The target is the Bet v I/Major latex protein domain-containing protein from Kingdonia uniflora.

Target sequence: MGVITHTNELSCSVAPSRMFTAMFLDAPNLMPKLMPDTIKSVEILEGDGGAGSVVQINFSAGPFKYIKHRTDFIDKENFICKYSLIEGELLGDKFECISHEVKLEPTSHGGCIVKMKAHFHCKGDVKINEEEMKAGQEKGEKMQKVIEAYLIKHPEVYA

Starting minibinder sequence: MSLFERNLEMDEEEVKAAANEVDDDELIKTAFRFLFESTEEDKHMEMILDVFIEEVERRKAEQ

The two are predicted to dock like this:
């Protein structure tokens, strides 16, 4: 069983506190509001949102019925979140889980740099298609861009 | 019929026009929906997503 690691970073013009809150602290409330036709429900299966918390997102549309995430570590002061996709059709028969490590580093201009690391824990001797990995990274970057745009348009949200 | 549903039946030029004509909140909502509902096997939906992301970025640059 192997582990494949991908690293990237992307600049963001929004303050790290606002971006961190949208991405990690309040995402269970924010995302259903933004996607009422796609997200059926969000269930807190364990914990209160901190480390050890387990959340299941149920979809009413799209390619997956649900995904389940576990928060492995969260440091609000330093904008660090580690979380894992532990269940869901996205894992397929290729991955046992996908772990993420994210740190938001403030910049001198009021924004932040979002530094991401993804660890793909592969089942057996799975071969990784480079195009699939690149596609997943690009989708994550697009997600960040849309969240950023939302926060720019709504300056009072998480102000 | 939602903007999402209408775009599924449009070609690339029609999608670009639709993305250009909507306000910021509708643009953002629709981009999120395509982000979550598209797969890489559906090249049409991927094209729509890319058009909406490009418009999101273009509007950000105008501010």
């Amino acid at each position: 069983m192997g582990v494949i690691t991908h690293t990237n970073e992307l600049s963001c013009s929004v303050a790290p506190s606002r971006m961190f809150t949208a991405m990690f602290l309040d995402a269970p409330n924010l995302m259903p509001k933004l996607m009422p036709d796609t997200i059926k429900s969000v269930e807190i299966l364990e914990g209160d949102g901190g480390a050890g918390s387990v959340v299941q997102i149920n979809f009413s549309a799209g390619p997956f019925k649900y995904i389940k995430h576990r928060t492995d570590f969260i440091d609000k002061e330093n904008f660090i979140c580690k979380y894992s996709l532990i269940e869901g059709e996205l894992l397929g028969d290729k991955f046992e889980c996908i772990s993420h490590e994210v740190k938001l580093e403030p910049t001198s201009h009021g924004g932040c740099i979002v530094k991401m690391k993804a660890h793909f824990h592969c089942k057996g001797d799975v071969k990784i298609n480079e195009e699939e990995m690149k596609a997943g990274q690009e989708k994550g970057e697009k997600m960040q861009k849309v969240i950023e745009a939302y926060l720019i348009k709504h300056p009072e949200v998480y102000a | 019929m939602s903007l999402f549903e209408r775009n599924l039946e449009m070609d690339e030029e029609e999608v670009k026009a639709a993305a250009n004509e909507v306000d910021d909140d509708e643009l953002i909502k629709t981009a999120f929906r395509f982000l979550f509902e598209s797969t890489e096997e559906d090249k049409h939906m991927e094209m729509i997503l890319d058009v909406f992301i490009e418009e999101v970025e273009r509007r950000k640059a105008e501010q």

All structures and effects on binding described here are a model's predictions, and none has been measured.

## Candidate 1: positions 35, 38 and 40

The binder receives phenylalanine in place of Leu35, histidine in place of Ser38 and lysine in place of Glu40. Leu35 and Ser38 hydrogen-bond to the target's Lys139, Leu35 also lies against Lys142 and Met143, and Glu40 touches Ala135. In the prediction, this mutant looks like a large step backward. The hydrogen bonds disappear, as does the salt bridge from binder Glu46 to Lys139, and Lys40 finds no partner. Bulkier side chains may disrupt the polar network around Lys139.

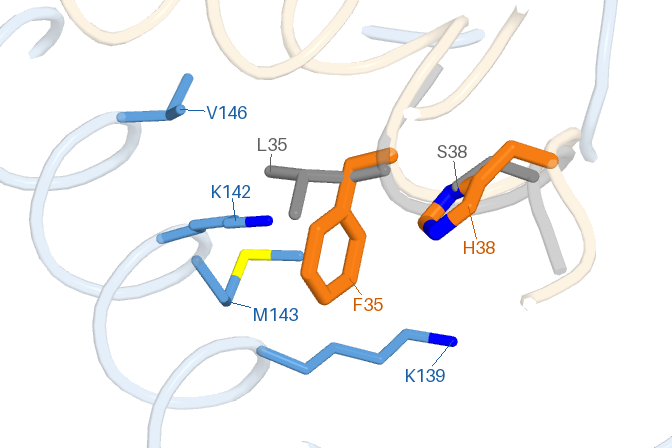
Phenylalanine in place of Leu35 and histidine in place of Ser38, with old side chains gray, new ones orange, and target Lys139, Lys142 and Met143 blue. These views use one predicted model apiece and draw its polar contacts as dashes; the description keeps to bonds found in a majority of the models.

## Candidate 2: positions 29 and 32

The edits are arginine in place of Lys29, which grazes the target's Leu34, and tyrosine in place of Phe32, which sits among Leu34, Met35, Met143, Val146 and Ile147. Per the model, the pair probably impairs recognition of the target. Both residues retain their neighbors, so the contacts offer little explanation, although a hydroxyl may be costly in so hydrophobic a patch.

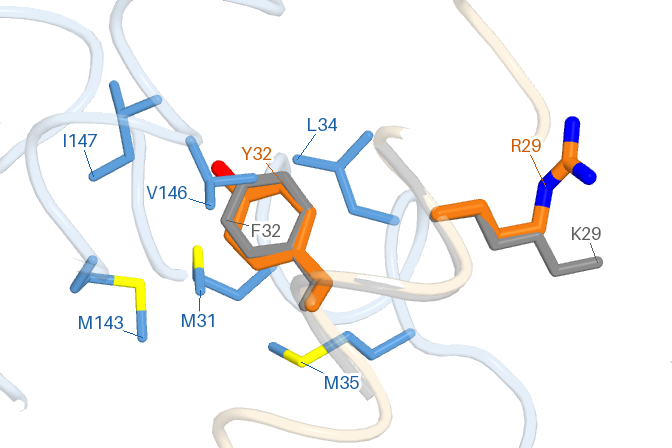
Tyrosine in place of Phe32 and arginine in place of Lys29, near target Leu34, Met35 and Met143.

## Candidate 3: positions 32, 35 and 36

Helix 3 takes alanine in place of Phe32, valine in place of Leu35 and valine in place of Phe36. All three original residues touch the target's Met143, and Phe36 also meets Met35 and Phe59. With these edits, the binder is predicted to bind more tightly, and it becomes the working design. Ala32 touches only Met35, Val35 preserves the leucine's contacts, and Val36 trades Met143 for Thr38. Smaller side chains may let the helix seat more comfortably, though no single edit can be credited.

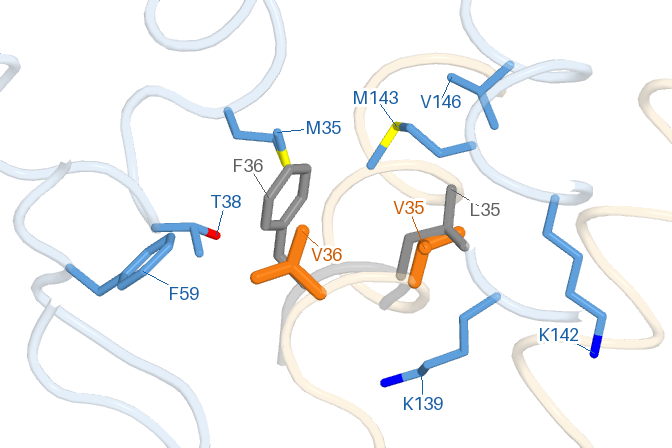
Valine in place of Phe36 and of Leu35, near target Met35, Thr38, Phe59 and Lys139.

## Candidate 4: positions 24 and 37

This candidate has histidine in place of Asp24, which forms a salt bridge with the target's Lys153, and lysine in place of Glu37, which hydrogen-bonds to Thr38 and lies along Ala61 and Gly62. Adding these edits is expected to make binding much weaker. Both the salt bridge and the hydrogen bond are lost, plausibly because neither replacement offers a carboxylate's charge or oxygen atoms.

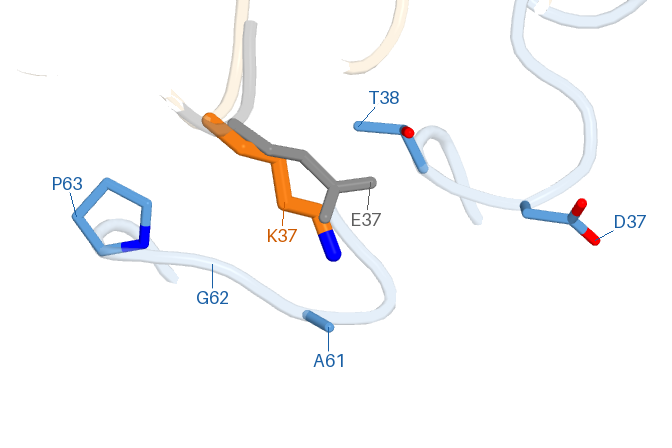
Lysine in place of Glu37, near target Thr38, Ala61 and Gly62.

## Candidate 5: positions 32, 33 and 36

Here the binder carries glutamate in place of Ala32, proline in place of Arg33 and isoleucine in place of Val36. Ala32 and Val36 flank the target's Met35, while Arg33 pairs with Asp37. The modelled mutant looks like a major setback, and it cannot be placed reliably on the target. Proline may distort the helix, and glutamate would bring a charge into hydrophobic surroundings.

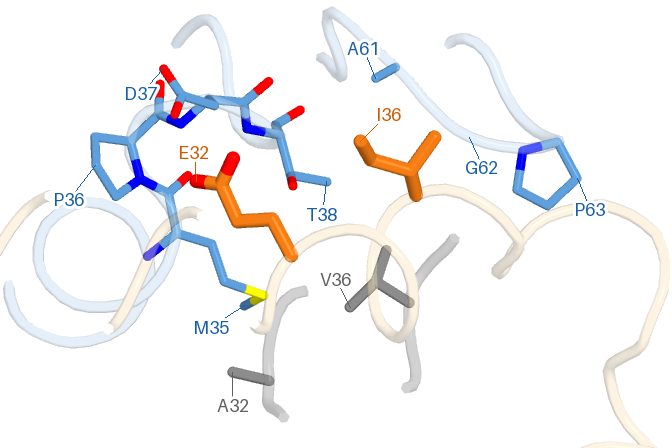
Isoleucine in place of Val36 and glutamate in place of Ala32, overlaid on the earlier design's pose near target Met35, Asp37 and Thr38.

## Candidate 6: positions 24, 37 and 57

The edits are alanine in place of Asp24, glutamine in place of Glu37 and arginine in place of Glu57, whose partners include the target's Lys153, Thr38 and Lys145, respectively. The model suggests that they severely impair recognition. Gln37 keeps its hydrogen bond, but Ala24 cannot form a salt bridge and Arg57 leaves the interface. Removing acids and adding a base probably suits this lysine-rich target helix poorly.

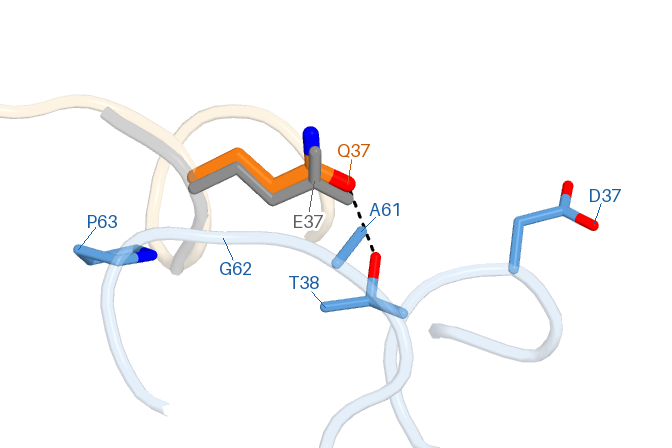
Glutamine in place of Glu37, beside target Thr38, Ala61 and Gly62.

## Candidate 7: positions 38 and 49

The binder takes arginine in place of Ser38, a hydrogen-bonding partner of the target's Lys139, and tyrosine in place of Leu49, which rests on Lys142. With these edits, it appears in the model to bind far less tightly. No dependable bound arrangement emerges, so any reason is tentative: arginine could repel Lys139, and either side chain could be too large.

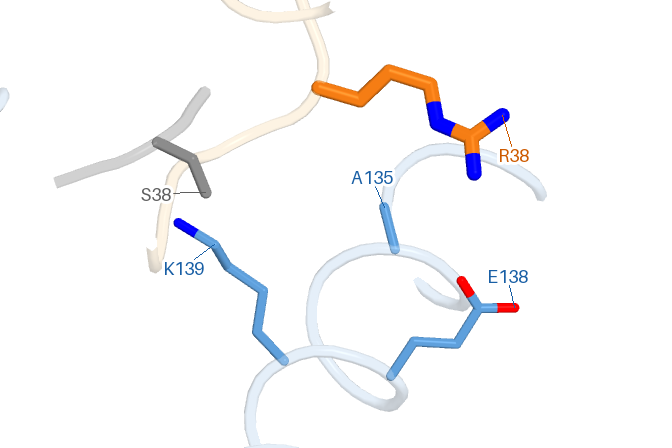
Arginine in place of Ser38, overlaid on the earlier design's pose near target Ala135, Glu138 and Lys139.

## Candidate 8: positions 7 and 60

This candidate has valine in place of Asn7, away from the interface, and isoleucine in place of Lys60, which touches the target's Ile152 and forms a salt bridge with Glu148. The additions should, by prediction, make binding tighter, and both enter the working design. Ile60 nestles among Lys145, Glu148, Ala149 and Ile152, while binder Val56 and Gln63 gain contacts. Hydrophobic packing seems to outweigh the salt bridge, although Val7 could contribute indirectly.

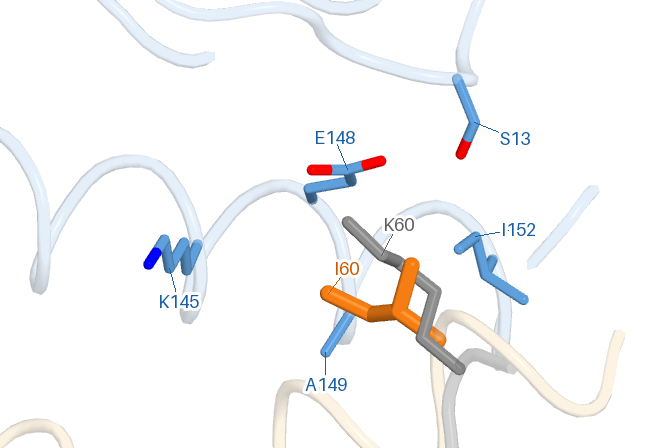
Isoleucine in place of Lys60, among target Lys145, Glu148, Ala149 and Ile152.

## Candidate 9: positions 29, 40 and 49

The edits are isoleucine in place of Lys29, tyrosine in place of Glu40 and phenylalanine in place of Leu49, which touch the target's Leu34, Ala135 and Lys142, respectively. As computed, the mutant looks like a step backward. Ile29 extends to Pro36 and Tyr40 to Glu131 and Glu132, but binder Ser38 loses its side-chain hydrogen bond and Asp50 its salt bridge. The aromatic rings may shift the adjoining binder loop and helix.

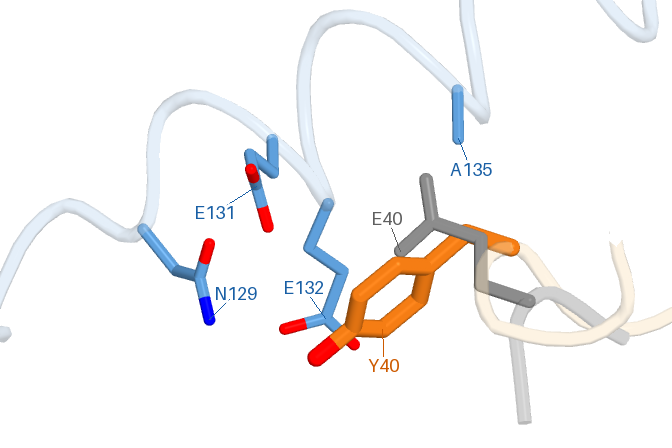
Tyrosine in place of Glu40, near target Glu131, Glu132 and Ala135.

## Candidate 10: positions 29 and 37

Glutamine is introduced both in place of Lys29, beside the target's Leu34, and in place of Glu37, bonded to Thr38. According to the model, this probably leaves recognition intact, and the working design stands. Gln29 only brushes the target, while Gln37 reproduces the glutamate's contacts. Position 37 apparently needs reach and hydrogen bonding more than charge, which points to the other edits in candidate 6.

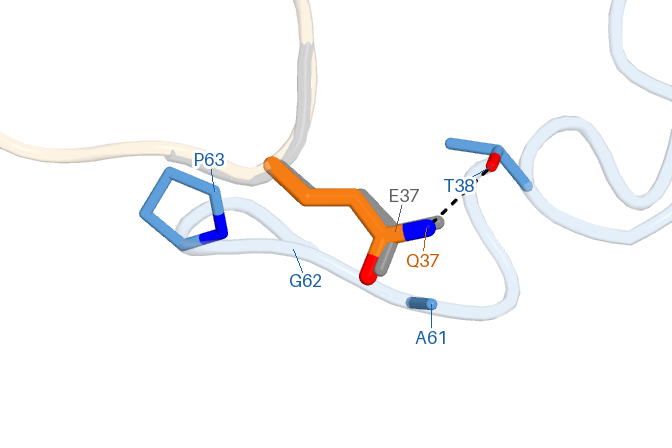
Glutamine in place of Glu37, alongside target Thr38, Ala61 and Gly62.

## Candidate 11: positions 49 and 57

Helix 4 receives phenylalanine in place of Leu49 and valine in place of Glu57, which lie against the target's Lys142 and Lys145, respectively. With this pair, the binder is predicted to bind much less tightly. Phe49 reaches Val146, but Val57 loses contact, and the Ser38 and Asp50 side-chain bonds break as in candidate 9. Their shared phenylalanine may wedge the helix out of position.

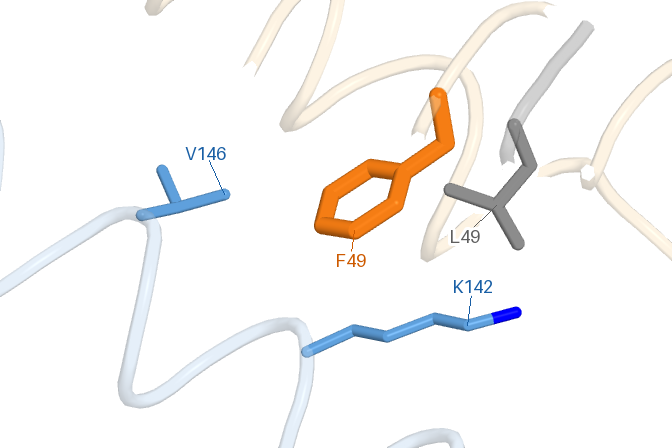
Phenylalanine in place of Leu49, against target Lys142 and Val146.

## Candidate 12: positions 35, 39 and 50

The binder carries alanine in place of Val35, phenylalanine in place of Thr39 and proline in place of Asp50. Val35 spans the target's Lys139, Lys142 and Met143, Thr39 touches Pro63, and Asp50 pairs with Lys142. These edits are expected to weaken binding. Phe39 still meets Pro63, but Ala35 scarcely reaches the target and Pro50 makes no contact. Alanine is probably too short, and proline may disturb helix 4.

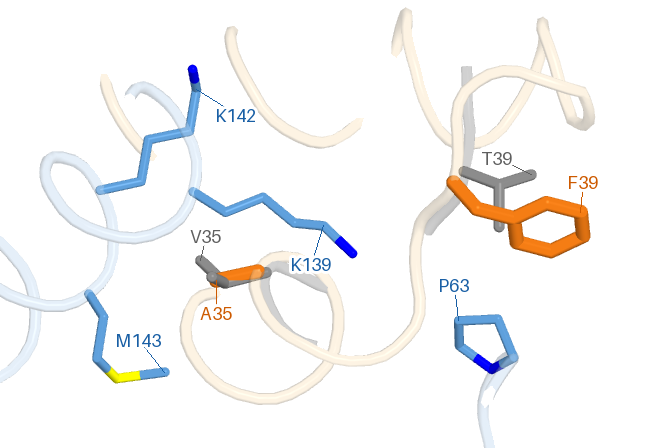
Alanine in place of Val35 and phenylalanine in place of Thr39, near target Pro63, Lys139 and Met143.

## Candidate 13: positions 35 and 50

The edits are aspartate in place of Val35, whose backbone bonds to the target's Lys139, and glutamine in place of Asp50, the salt-bridge partner of Lys142. The predicted result looks like a wash, and neither edit is kept. Asp35 retains the backbone bond and adds a hydrogen bond to the backbone of Met143, while Gln50 hardly touches Lys142. Either the salt bridge matters little or the new bond offsets its loss.

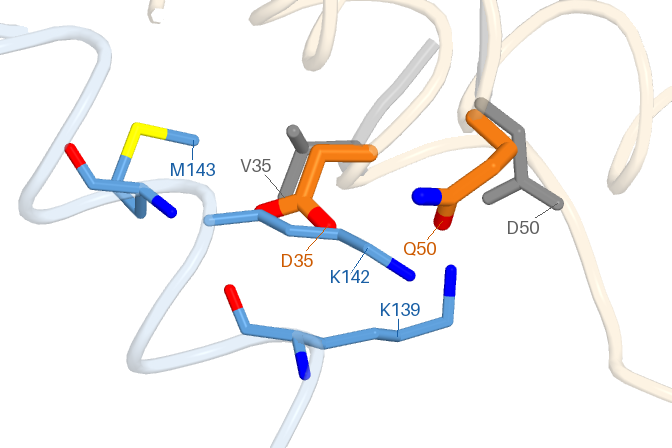
Aspartate in place of Val35 and glutamine in place of Asp50, near target Lys139, Lys142 and Met143.

## Candidate 14: positions 37 and 60

This candidate has aspartate in place of Glu37, bonded to the target's Thr38, and tryptophan in place of Ile60, set among Lys145, Glu148, Ala149 and Ile152. Per the model, recognition probably suffers greatly. Binder Asp37 touches only Gly62, Trp60 keeps only Ala149 and Ile152, and binder Val56 and Gln63 disengage. Aspartate seems too short for its site, and tryptophan too bulky.

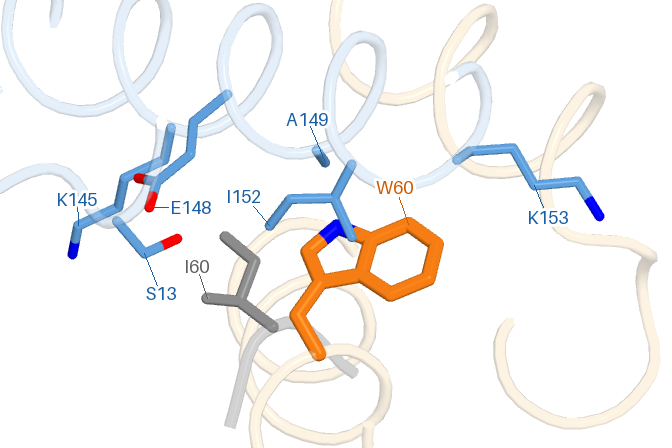
Tryptophan in place of Ile60, near target Lys145, Glu148, Ala149 and Ile152.

## Candidate 15: positions 24, 33 and 37

The binder takes asparagine in place of Asp24, valine in place of Arg33 and proline in place of Glu37, residues that bond to the target's Lys153, Asp37 and Thr38, respectively. With these edits, modelled binding appears far looser. All three bonds vanish, and the binder shifts, bringing Pro37 near target Phe64 and Leu90. Without these polar links, helix 3 probably slips out of register.

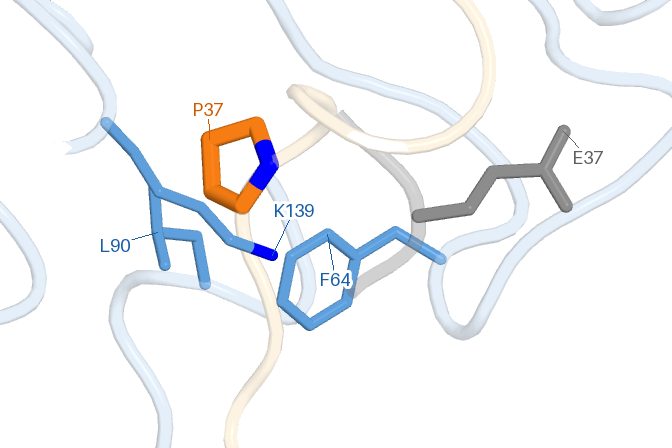
Proline in place of Glu37, with the old binder overlaid on the new pose near target Phe64, Leu90 and Lys139.

## Candidate 16: positions 31, 33 and 53

The edits are leucine in place of Ala31, valine in place of Arg33 and tryptophan in place of Ile53. Ala31 skims the target's Val146, Arg33 pairs with Asp37, and Ile53 rests on Lys142. Adding them should make binding much weaker, by the model's estimate. Leu31 and Trp53 both press on Val146, while binder Val35 loses Lys139 and Val33 forms no salt bridge. The extra bulk may pry the surfaces apart.

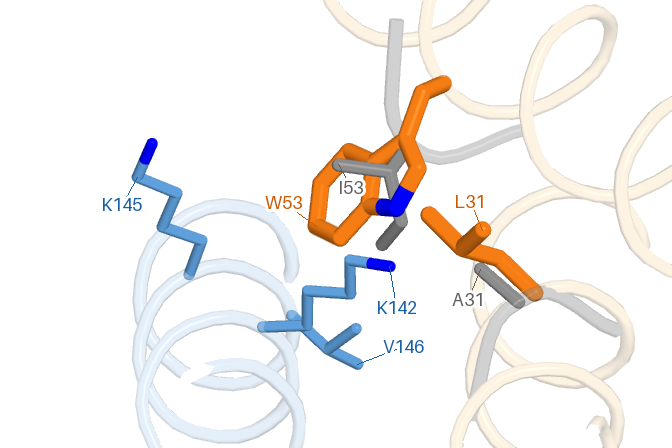
Tryptophan in place of Ile53 and leucine in place of Ala31, near target Lys142, Lys145 and Val146.

## Candidate 17: positions 29 and 63

Here the binder has isoleucine in place of Lys29, beside the target's Leu34, and asparagine in place of Gln63, beside Ile152. In the prediction, the mutant looks about even with the working design, which is retained. Ile29 grazes Leu34 and Pro36, and Asn63 still meets Ile152. Both positions seem peripheral, so the loss in candidate 9 more likely lies with its aromatic edits.

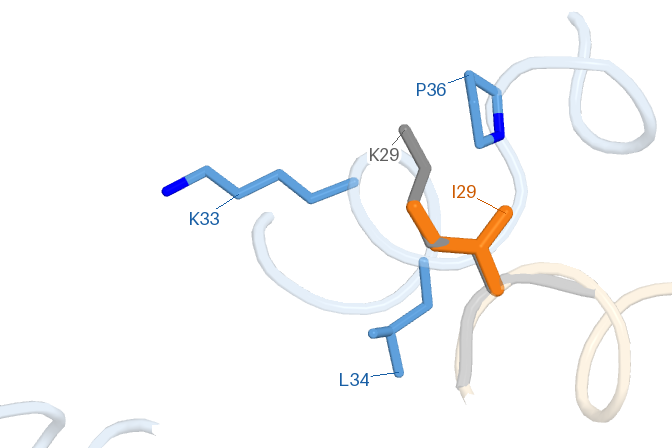
Isoleucine in place of Lys29, near target Lys33, Leu34 and Pro36.

## Candidate 18: positions 24 and 33

The edits are glutamate in place of Asp24 and lysine in place of Arg33, which form salt bridges with the target's Lys153 and Asp37, respectively. The model indicates that recognition probably remains intact, and the working design is unchanged. Neither bridge persists, but Glu24 still touches Lys153 and Lys33 hydrogen-bonds to Thr38. Preserving charge may matter more here than exact pairing.

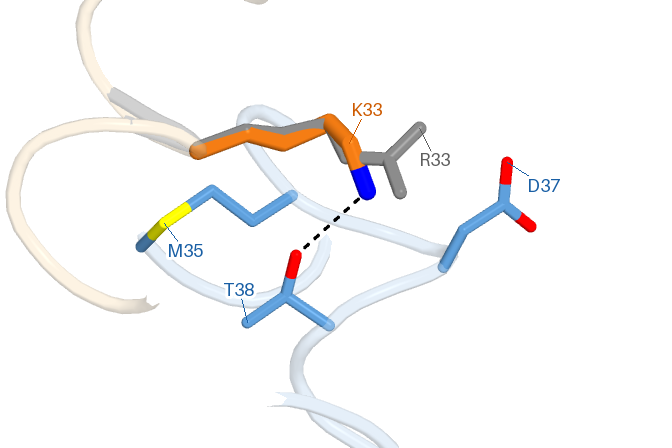
Lysine in place of Arg33, near target Met35, Asp37 and Thr38.

## What the target favors

The best design is candidate 8, which carries Val7, Ala32, Val35, Val36 and Ile60 and is predicted to bind better than the starting design.

Final sequence: MSLFERVLEMDEEEVKAAANEVDDDELIKTAARFVVESTEEDKHMEMILDVFIEEVERRIAEQ

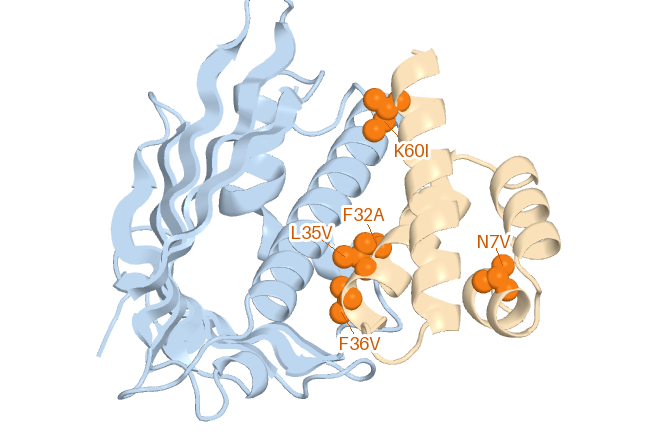
The final complex, with the target pale blue, the binder pale orange and side chains that differ from the start as orange spheres.

The predictions favor compact side chains at binder positions 32, 35 and 36, facing the target's Met35, Phe59 and Met143, and a medium-sized aliphatic residue at 60, against Ala149 and Ile152. Polar contacts complete the interface: glutamate or glutamine at 37 for target Thr38, serine at 38 for Lys139, an acid at 24 near Lys153 and a base at 33 near Asp37 and Thr38. Positions 29 and 63 appear tolerant.

The predictions disfavor aromatic residues at 49, 53 and 60, large basic residues at 38, prolines in the contacting helices and loss of Glu57. Because every candidate combines edits, these preferences are inferences, but they suggest that close fit and preserved hydrogen bonds serve this target better than added bulk.